How can a small helical protein grip a surface where oily side chains lie among charged ones? That is the problem posed by this site on coenzyme PQQ synthesis protein D (PqqD) from Clostridium collagenovorans. Its strands and loops mix aromatic and aliphatic groups with charges and backbone hydrogen-bonding groups, all of which a binder has to accommodate.

The target sequence is: MIQDVIWETKGLIKKIEVINMEIKLNKNIVYRYESKLFGGKTFIFNINDQKILLSDILAFDILRLIENEARSVEEIICTMNEKYKRDISDKIRVFISKMCSNQILIQN

The starting design, a 65-residue minibinder that meets the site with two helices, is: MSKLTKEERKGLSKFLNMATKKIKKEGGKKKRKQFKKQLKKLEKELKKEGIDAEPVFKKQIKKVD

Predicted complex (target, then binder):
């Protein structure tokens, strides 16, 4: 990958940040999975801004995975791909990006 | 348009009660007003999904006051 080759001093700092980039659940976030509501819905409440988001079972699984311990994006992807027995990497990246935009998840 | 079963209503109410309790403990009048706007938005979003939860949200909005 060309980006990996152009790293010298600044690239090394960027690589260290990427390696150490972990995702954690923000403070004051409440979530709950309702399996019996219209095929299963995950409700996510952000106390900080009072926003409520709707998502699916994948959201619940990811939030549960990281609620007690920050994890890298790669770790999350590996765990979920293994659990769902298929490559859902792109869906996970989109989800993480969306949750970070909404301050549900925080990059460490 | 689907109406909620007893189990679905109970689950949704439980989540909304928990969220309301957190708002009342943490916030003032401004946060409660914003939270009520979010409740109405959530009801609309569920309606788009084919779920009619109006009675639950009507009751919950009263509880925020």
């Amino acid at each position: 990958m060309i980006q990996d080759v152009i790293w010298e001093t600044k690239g090394l700092i960027k690589k260290i940040e990427v390696i150490n980039m972990e995702i954690k659940l923000n403070k004051n976030i409440v979530y709950r999975y309702e399996s019996k509501l219209f095929g299963g819905k995950t409700f996510i409440f952000n106390i900080n801004d009072q926003k409520i988001l709707l998502s699916d079972i994948l959201a619940f699984d990811i939030l549960r995975l990281i609620e007690n311990e920050a994890r890298s994006v790669e770790e999350i992807i590996c765990t979920m791909n293994e659990k769902y027995k298929r490559d859902i990497s792109d869906k996970i990246r989109v989800f993480i990006s969306k949750m970070c935009s909404n301050q549900i998840l925080i990059q460490n | 348009m689907s109406k909620l079963t007893k189990e679905e209503r109970k689950g949704l109410s439980k989540f909304l009660n928990m969220a309301t309790k957190k708002i009342k403990k943490e916030g003032g009048k401004k946060k409660r007003k914003q939270f009520k706007k979010q409740l109405k938005k959530l009801e609309k979003e569920l309606k788009k999904e084919g779920i009619d939860a109006e009675p639950v949200f009507k009751k919950q909005i009263k509880k925020v006051d």

Every structure and every effect on binding described here comes from computation, not experiment.

## Position 8

If I introduce p.Glu8Lys into the binder, does predicted binding go down? Yes, it drops. Glu8, in helix 1, lies against the target's Lys36 and Leu37 and hydrogen-bonds to the backbone of its Phe38. Lysine stays against both side chains but loses the bond, and a positive charge beside target Lys36 is probably unwelcome. The starting design remains the running best.

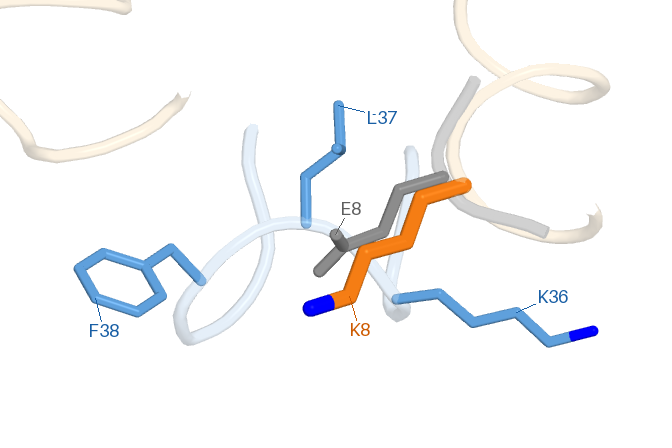
The substitution p.Glu8Lys, with the old side chain gray, the new one orange, and target Lys36, Leu37 and Phe38 blue. Here and below, any dashes link polar atoms that lie close in one sampled model; the description keeps to bonds found in a majority of the models.

## Positions 42 and 45

Does p.Leu42Phe + p.Glu45Phe make the binder less effective in the model? No, more effective. In helix 2, Phe42 keeps leucine's contacts with target Phe43 and Ile52 and also reaches Leu54, which binder position 45 only grazes before and after. Elsewhere, some contacts form and others lapse, including binder Glu8's hydrogen bond. Fuller coverage of the hydrophobic strands may explain the gain, though neither substitution can take the credit alone. Both enter the running best.

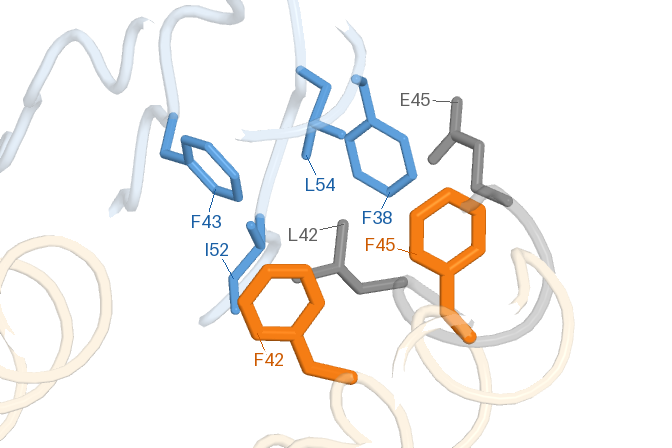
The substitutions p.Leu42Phe + p.Glu45Phe, with target Phe38, Phe43, Ile52 and Leu54.

## Position 23

If you try p.Ile23Gly, what outcome would you anticipate? A steep decline in predicted binding. Ile23, in helix 1, nestles against target Phe45, Ile47 and Gln50. The glycine variant cannot be placed reliably on the target, so its contacts are unknown. Removing the side chain presumably leaves a gap, and glycine may also loosen the helix. Ile23 stays.

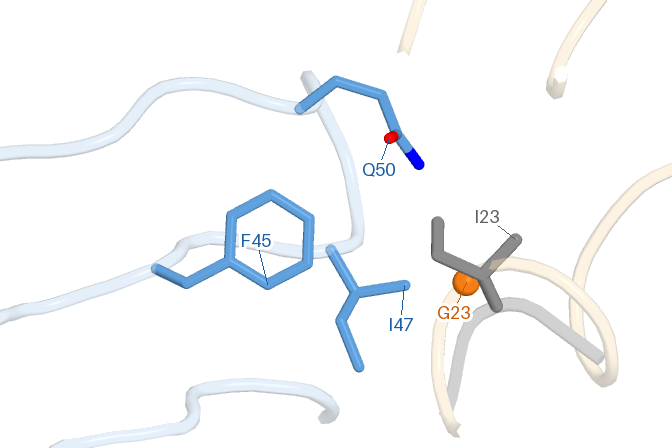
The site of p.Ile23Gly, with target Phe45, Ile47 and Gln50.

## Position 22

How does p.Lys22Arg change binding? It is predicted to boost it. Both side chains reach from helix 1 to target Val30 and Ile47, but arginine adds a hydrogen bond to the backbone of target Lys27. Its longer reach and guanidinium group likely let it fasten onto that loop without giving up any packing. Arg22 joins the running best.

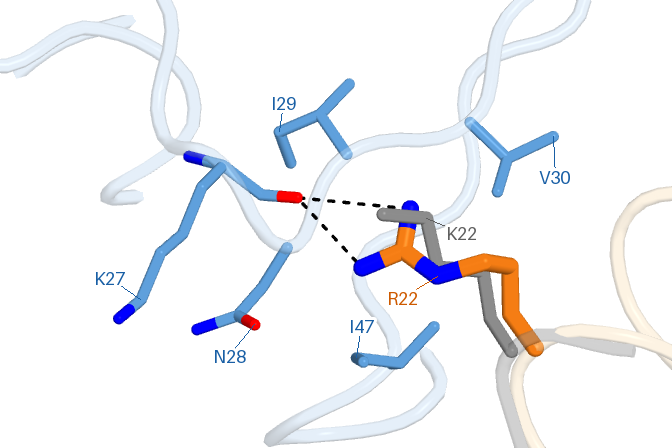
The substitution p.Lys22Arg, with target Lys27, Asn28, Ile29, Val30 and Ile47.

## Position 14

How would you describe the impact of p.Lys14Arg on predicted binding? Negligible, most likely. Either residue at this helix 1 position rests against target Arg32, putting like charges close together. Arginine adds a salt bridge to target Glu34, but binder Glu8 loses touch with target Lys36, and binder Phe15 with target Arg32. The gain and losses may cancel, and Lys14 is kept.

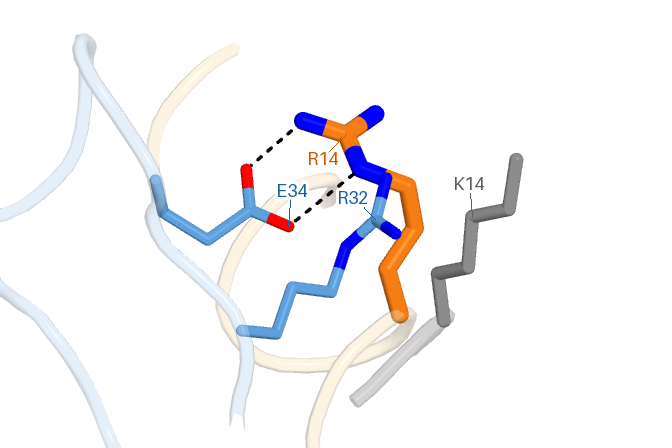
The substitution p.Lys14Arg beside target Arg32 and Glu34.

## Position 19

So if I introduce p.Ala19Ile, does modelled binding go down? No, it holds about steady. Ala19, in helix 1, touches target Phe45, and isoleucine extends to Val30 as well. There seems to be room for a larger residue but little reward, perhaps because neighbouring binder residues already cover that valine. The running best keeps Ala19.

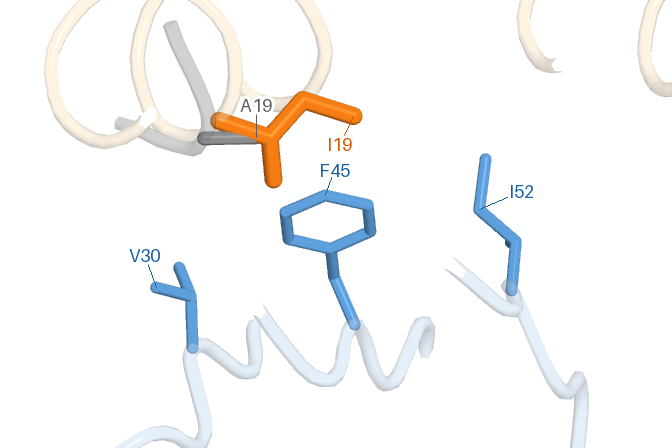
The substitution p.Ala19Ile, with target Val30, Phe45 and Ile52.

## Position 15

Does p.Phe15Met render the binder less effective? Yes, it is predicted to bind less well. From helix 1, Phe15 spans target Val30, Arg32, Phe43, Phe45 and Ile52. Methionine retains Arg32 and Phe43 and picks up Leu37, but lets go of the rest. A broad, rigid ring apparently bridges these strands better than a slim, flexible chain. Phe15 stays.

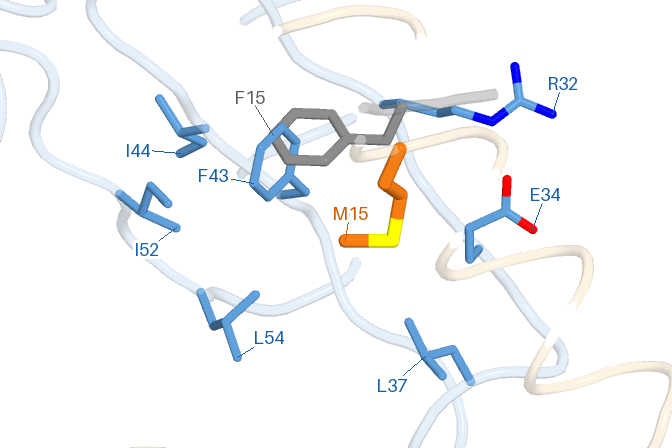
The substitution p.Phe15Met among target residues including Arg32, Leu37, Phe43 and Ile52.

## Positions 22 and 34

What would you anticipate from p.Arg22Lys + p.Gln34Ala? A large decline in computed binding. Returning to Lys22 forfeits the hydrogen bond to target Lys27. In helix 2, Ala34 still touches target Gln50, but binder Lys31, Phe35 and Gln38 lose their backbone-mediated hydrogen bonds with it. Undoing the earlier gain at position 22 probably contributes, and so may the disruption around Gln50. Neither substitution is kept.

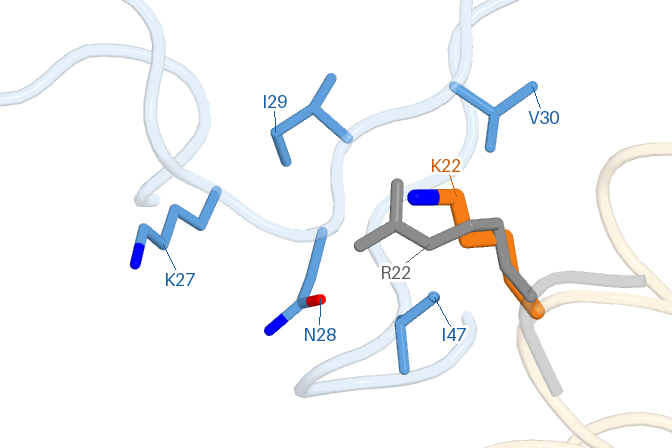
The substitution p.Arg22Lys, with target Lys27, Asn28, Ile29, Val30 and Ile47.

## Positions 12 and 35

Briefly, what does p.Leu12Arg + p.Phe35Leu do to binding? It erodes predicted binding severely. In helix 1, Arg12 settles against target Leu37, which Leu12 only brushes. In helix 2, Leu35 keeps the backbone hydrogen bond to target Gln50 and the contact with target Phe45, but no longer lies snugly against Gln50. The missing ring, the new charge by a hydrophobic residue, or both could be responsible. The running best is unchanged.

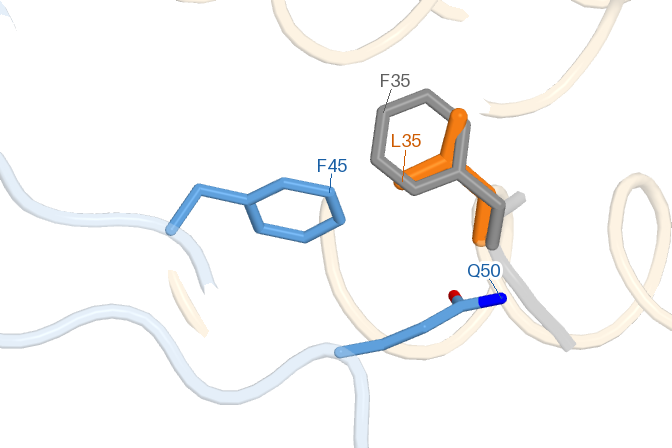
The substitution p.Phe35Leu beside target Phe45 and Gln50.

## Positions 34 and 49

How would you rate the impact of p.Gln34Arg + p.Glu49Ala on binding? Negligible, by the prediction. Arg34 touches target Gln50 as glutamine does. Further along helix 2, Glu49 leans on target Phe38, whereas Ala49 finds no lasting partner. That contact may be worth little, unless the arginine offsets its loss. Neither substitution is carried forward.

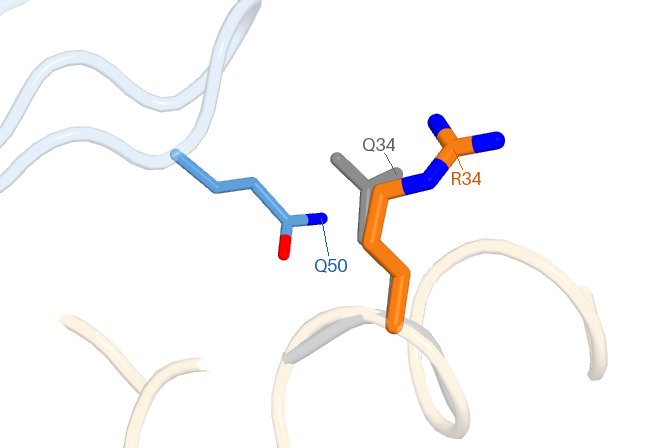
The substitution p.Gln34Arg beside target Gln50, with the old binder laid onto the new pose.

## Position 34

If I introduce p.Gln34Arg alone, does predicted binding go down? No, it stays about level. Arginine keeps the contact with target Gln50 and now also touches Asp49 and hydrogen-bonds to its backbone. The new bond may merely repay the cost of ordering a flexible side chain and displacing water. The result also suggests that losing binder Glu49 matters little in the previous variant. Gln34 is retained.

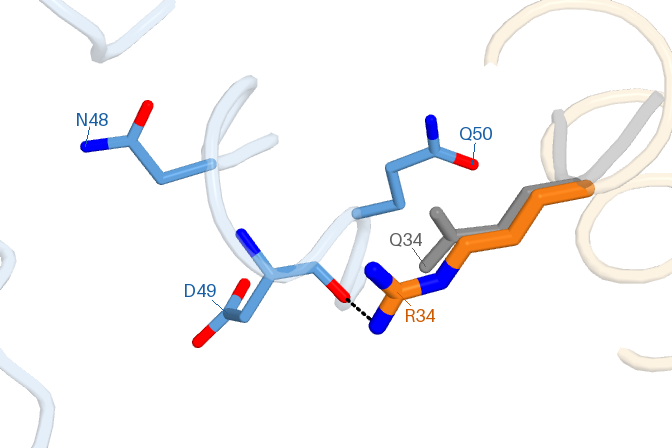
The substitution p.Gln34Arg, with target Asn48, Asp49 and Gln50.

## Positions 18 and 51

Does p.Met18Trp + p.Ile51Thr make the binder less effective? Yes, far less effective in the model. In helix 1, Trp18 adds target Tyr31 to methionine's contacts with Val30 and Arg32. In a binder loop, Thr51 still meets target Phe38, though with a smaller, more polar side chain. Among several shifts elsewhere, binder Arg22 loses its bond to target Lys27. The bulky indole may displace helix 1, or threonine may suit the aromatic ring poorly. Both are set aside.

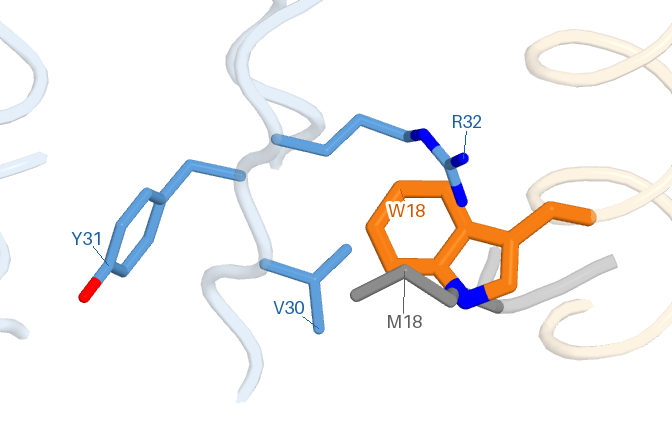
The substitution p.Met18Trp, with target Val30, Tyr31 and Arg32.

## Alanine at position 34

If you try p.Gln34Ala by itself, what would you expect? A decline in predicted binding. Alanine still touches target Gln50, but binder Ile23 loses its contact with that residue and binder Lys31 its backbone hydrogen bond to it. Binder Glu26 also parts from target Ile47. Since glutamine and arginine both serve here, a long polar side chain may help keep this region seated. Gln34 stays.

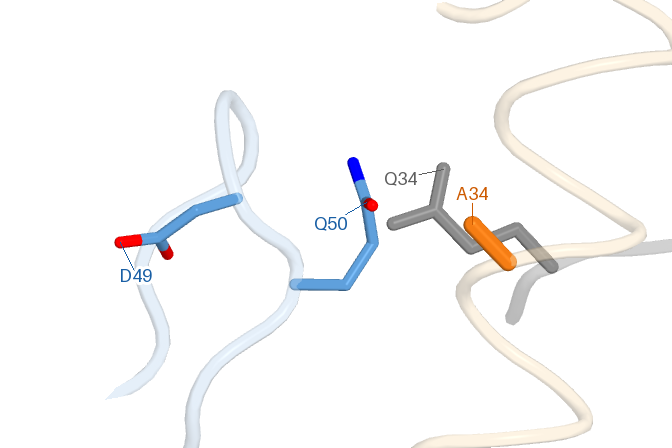
The substitution p.Gln34Ala beside target Asp49 and Gln50.

## Position 46

How does p.Leu46Phe change binding? It boosts modelled binding. Both residues reach from helix 2 to target Phe38, and with Phe46 in place, the binder's Phe45 meets that ring too. A cluster of aromatic rings at this loop plausibly explains the gain. Binder Phe15 also picks up target Ile44, but that happens in neutral and poorer variants as well. Phe46 enters the running best.

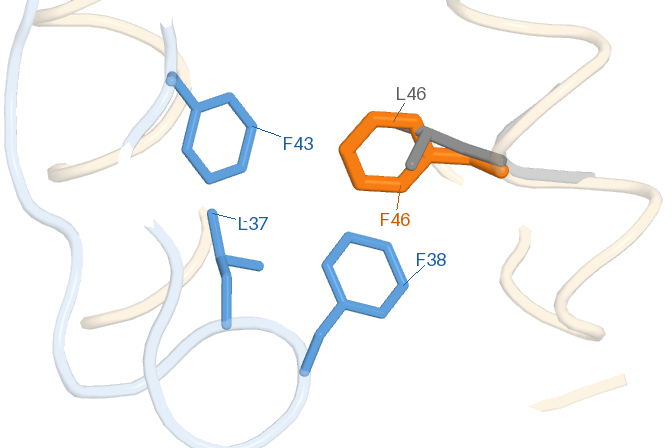
The substitution p.Leu46Phe, with target Leu37, Phe38 and Phe43.

## Position 49

How would you describe the impact of p.Glu49Lys on computed binding? Most likely negligible. Glutamate and lysine both rest against target Phe38 from helix 2. Their methylene groups probably supply the contact, so the sign of the charge matters little. The running best keeps Glu49.

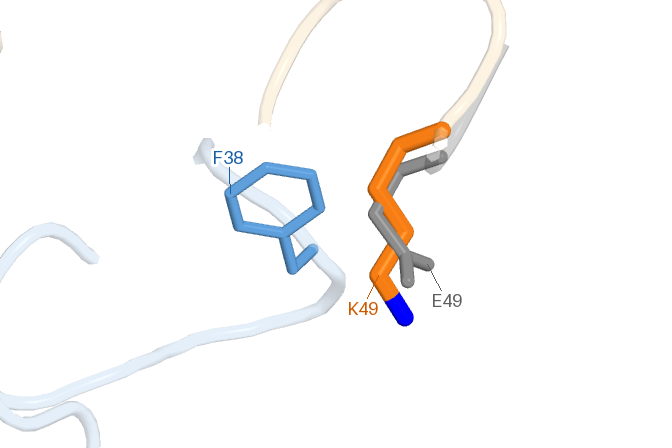
The substitution p.Glu49Lys beside target Phe38.

## Positions 18 and 35

So if I introduce p.Met18Leu + p.Phe35Gln, does predicted binding go down? Yes, it drops sharply. Leu18 keeps the contact with target Val30 and adds Arg32. Gln35 preserves the backbone hydrogen bond to target Gln50 but loses the ring's packing against target Phe45 and Gln50. That loss is a likely cause, although position 35 is never changed alone. Neither substitution is adopted.

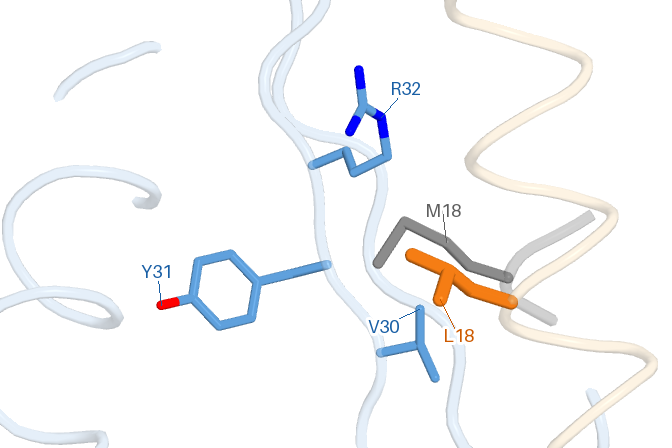
The substitution p.Met18Leu, with target Val30, Tyr31 and Arg32.

## What this target wants

The overall best design carries p.Lys22Arg + p.Leu42Phe + p.Glu45Phe + p.Leu46Phe. It is predicted to bind far better than the start, and its interface is modelled with confidence.

Its sequence is: MSKLTKEERKGLSKFLNMATKRIKKEGGKKKRKQFKKQLKKFEKFFKKEGIDAEPVFKKQIKKVD

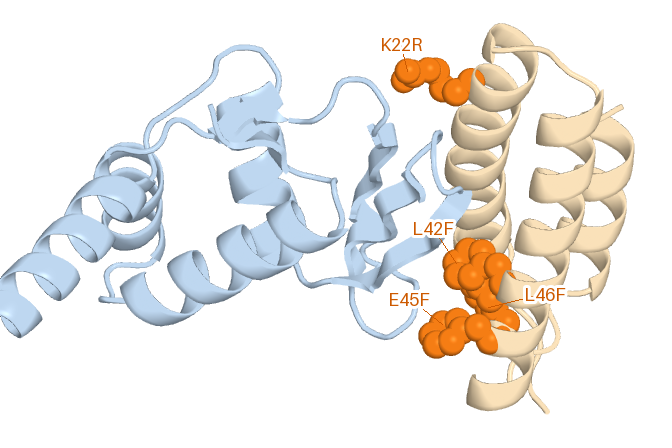
The whole final complex, with the target pale blue, the binder pale orange and the side chains that differ from the start as orange spheres.

The predictions favor broad hydrophobic coverage of the target's strands. On helix 1, that means an aromatic ring at position 15, across target Phe43, Phe45 and Ile52, and a substantial aliphatic residue at 23, against target Phe45 and Ile47. On helix 2, they favor phenylalanine at 46 beside target Phe38 and phenylalanines at 42 and 45, tested as a pair. The ring at binder position 35 is probably worth keeping too.

Among polar residues, the predictions favor arginine at binder position 22, reaching the backbone of target Lys27, and a long side chain such as glutamine or arginine at 34, beside the hydrogen bonds around target Gln50. Binder positions 14, 19 and 49 tolerate the alternatives tried, and an added contact or salt bridge does not by itself promise better predicted binding.

The changes to avoid are lysine at binder position 8, methionine at 15, glycine at 23 and alanine at 34. The paired substitutions that remove Phe35, and Trp18 together with Thr51, are also strongly disfavored, though the share of each partner remains unresolved.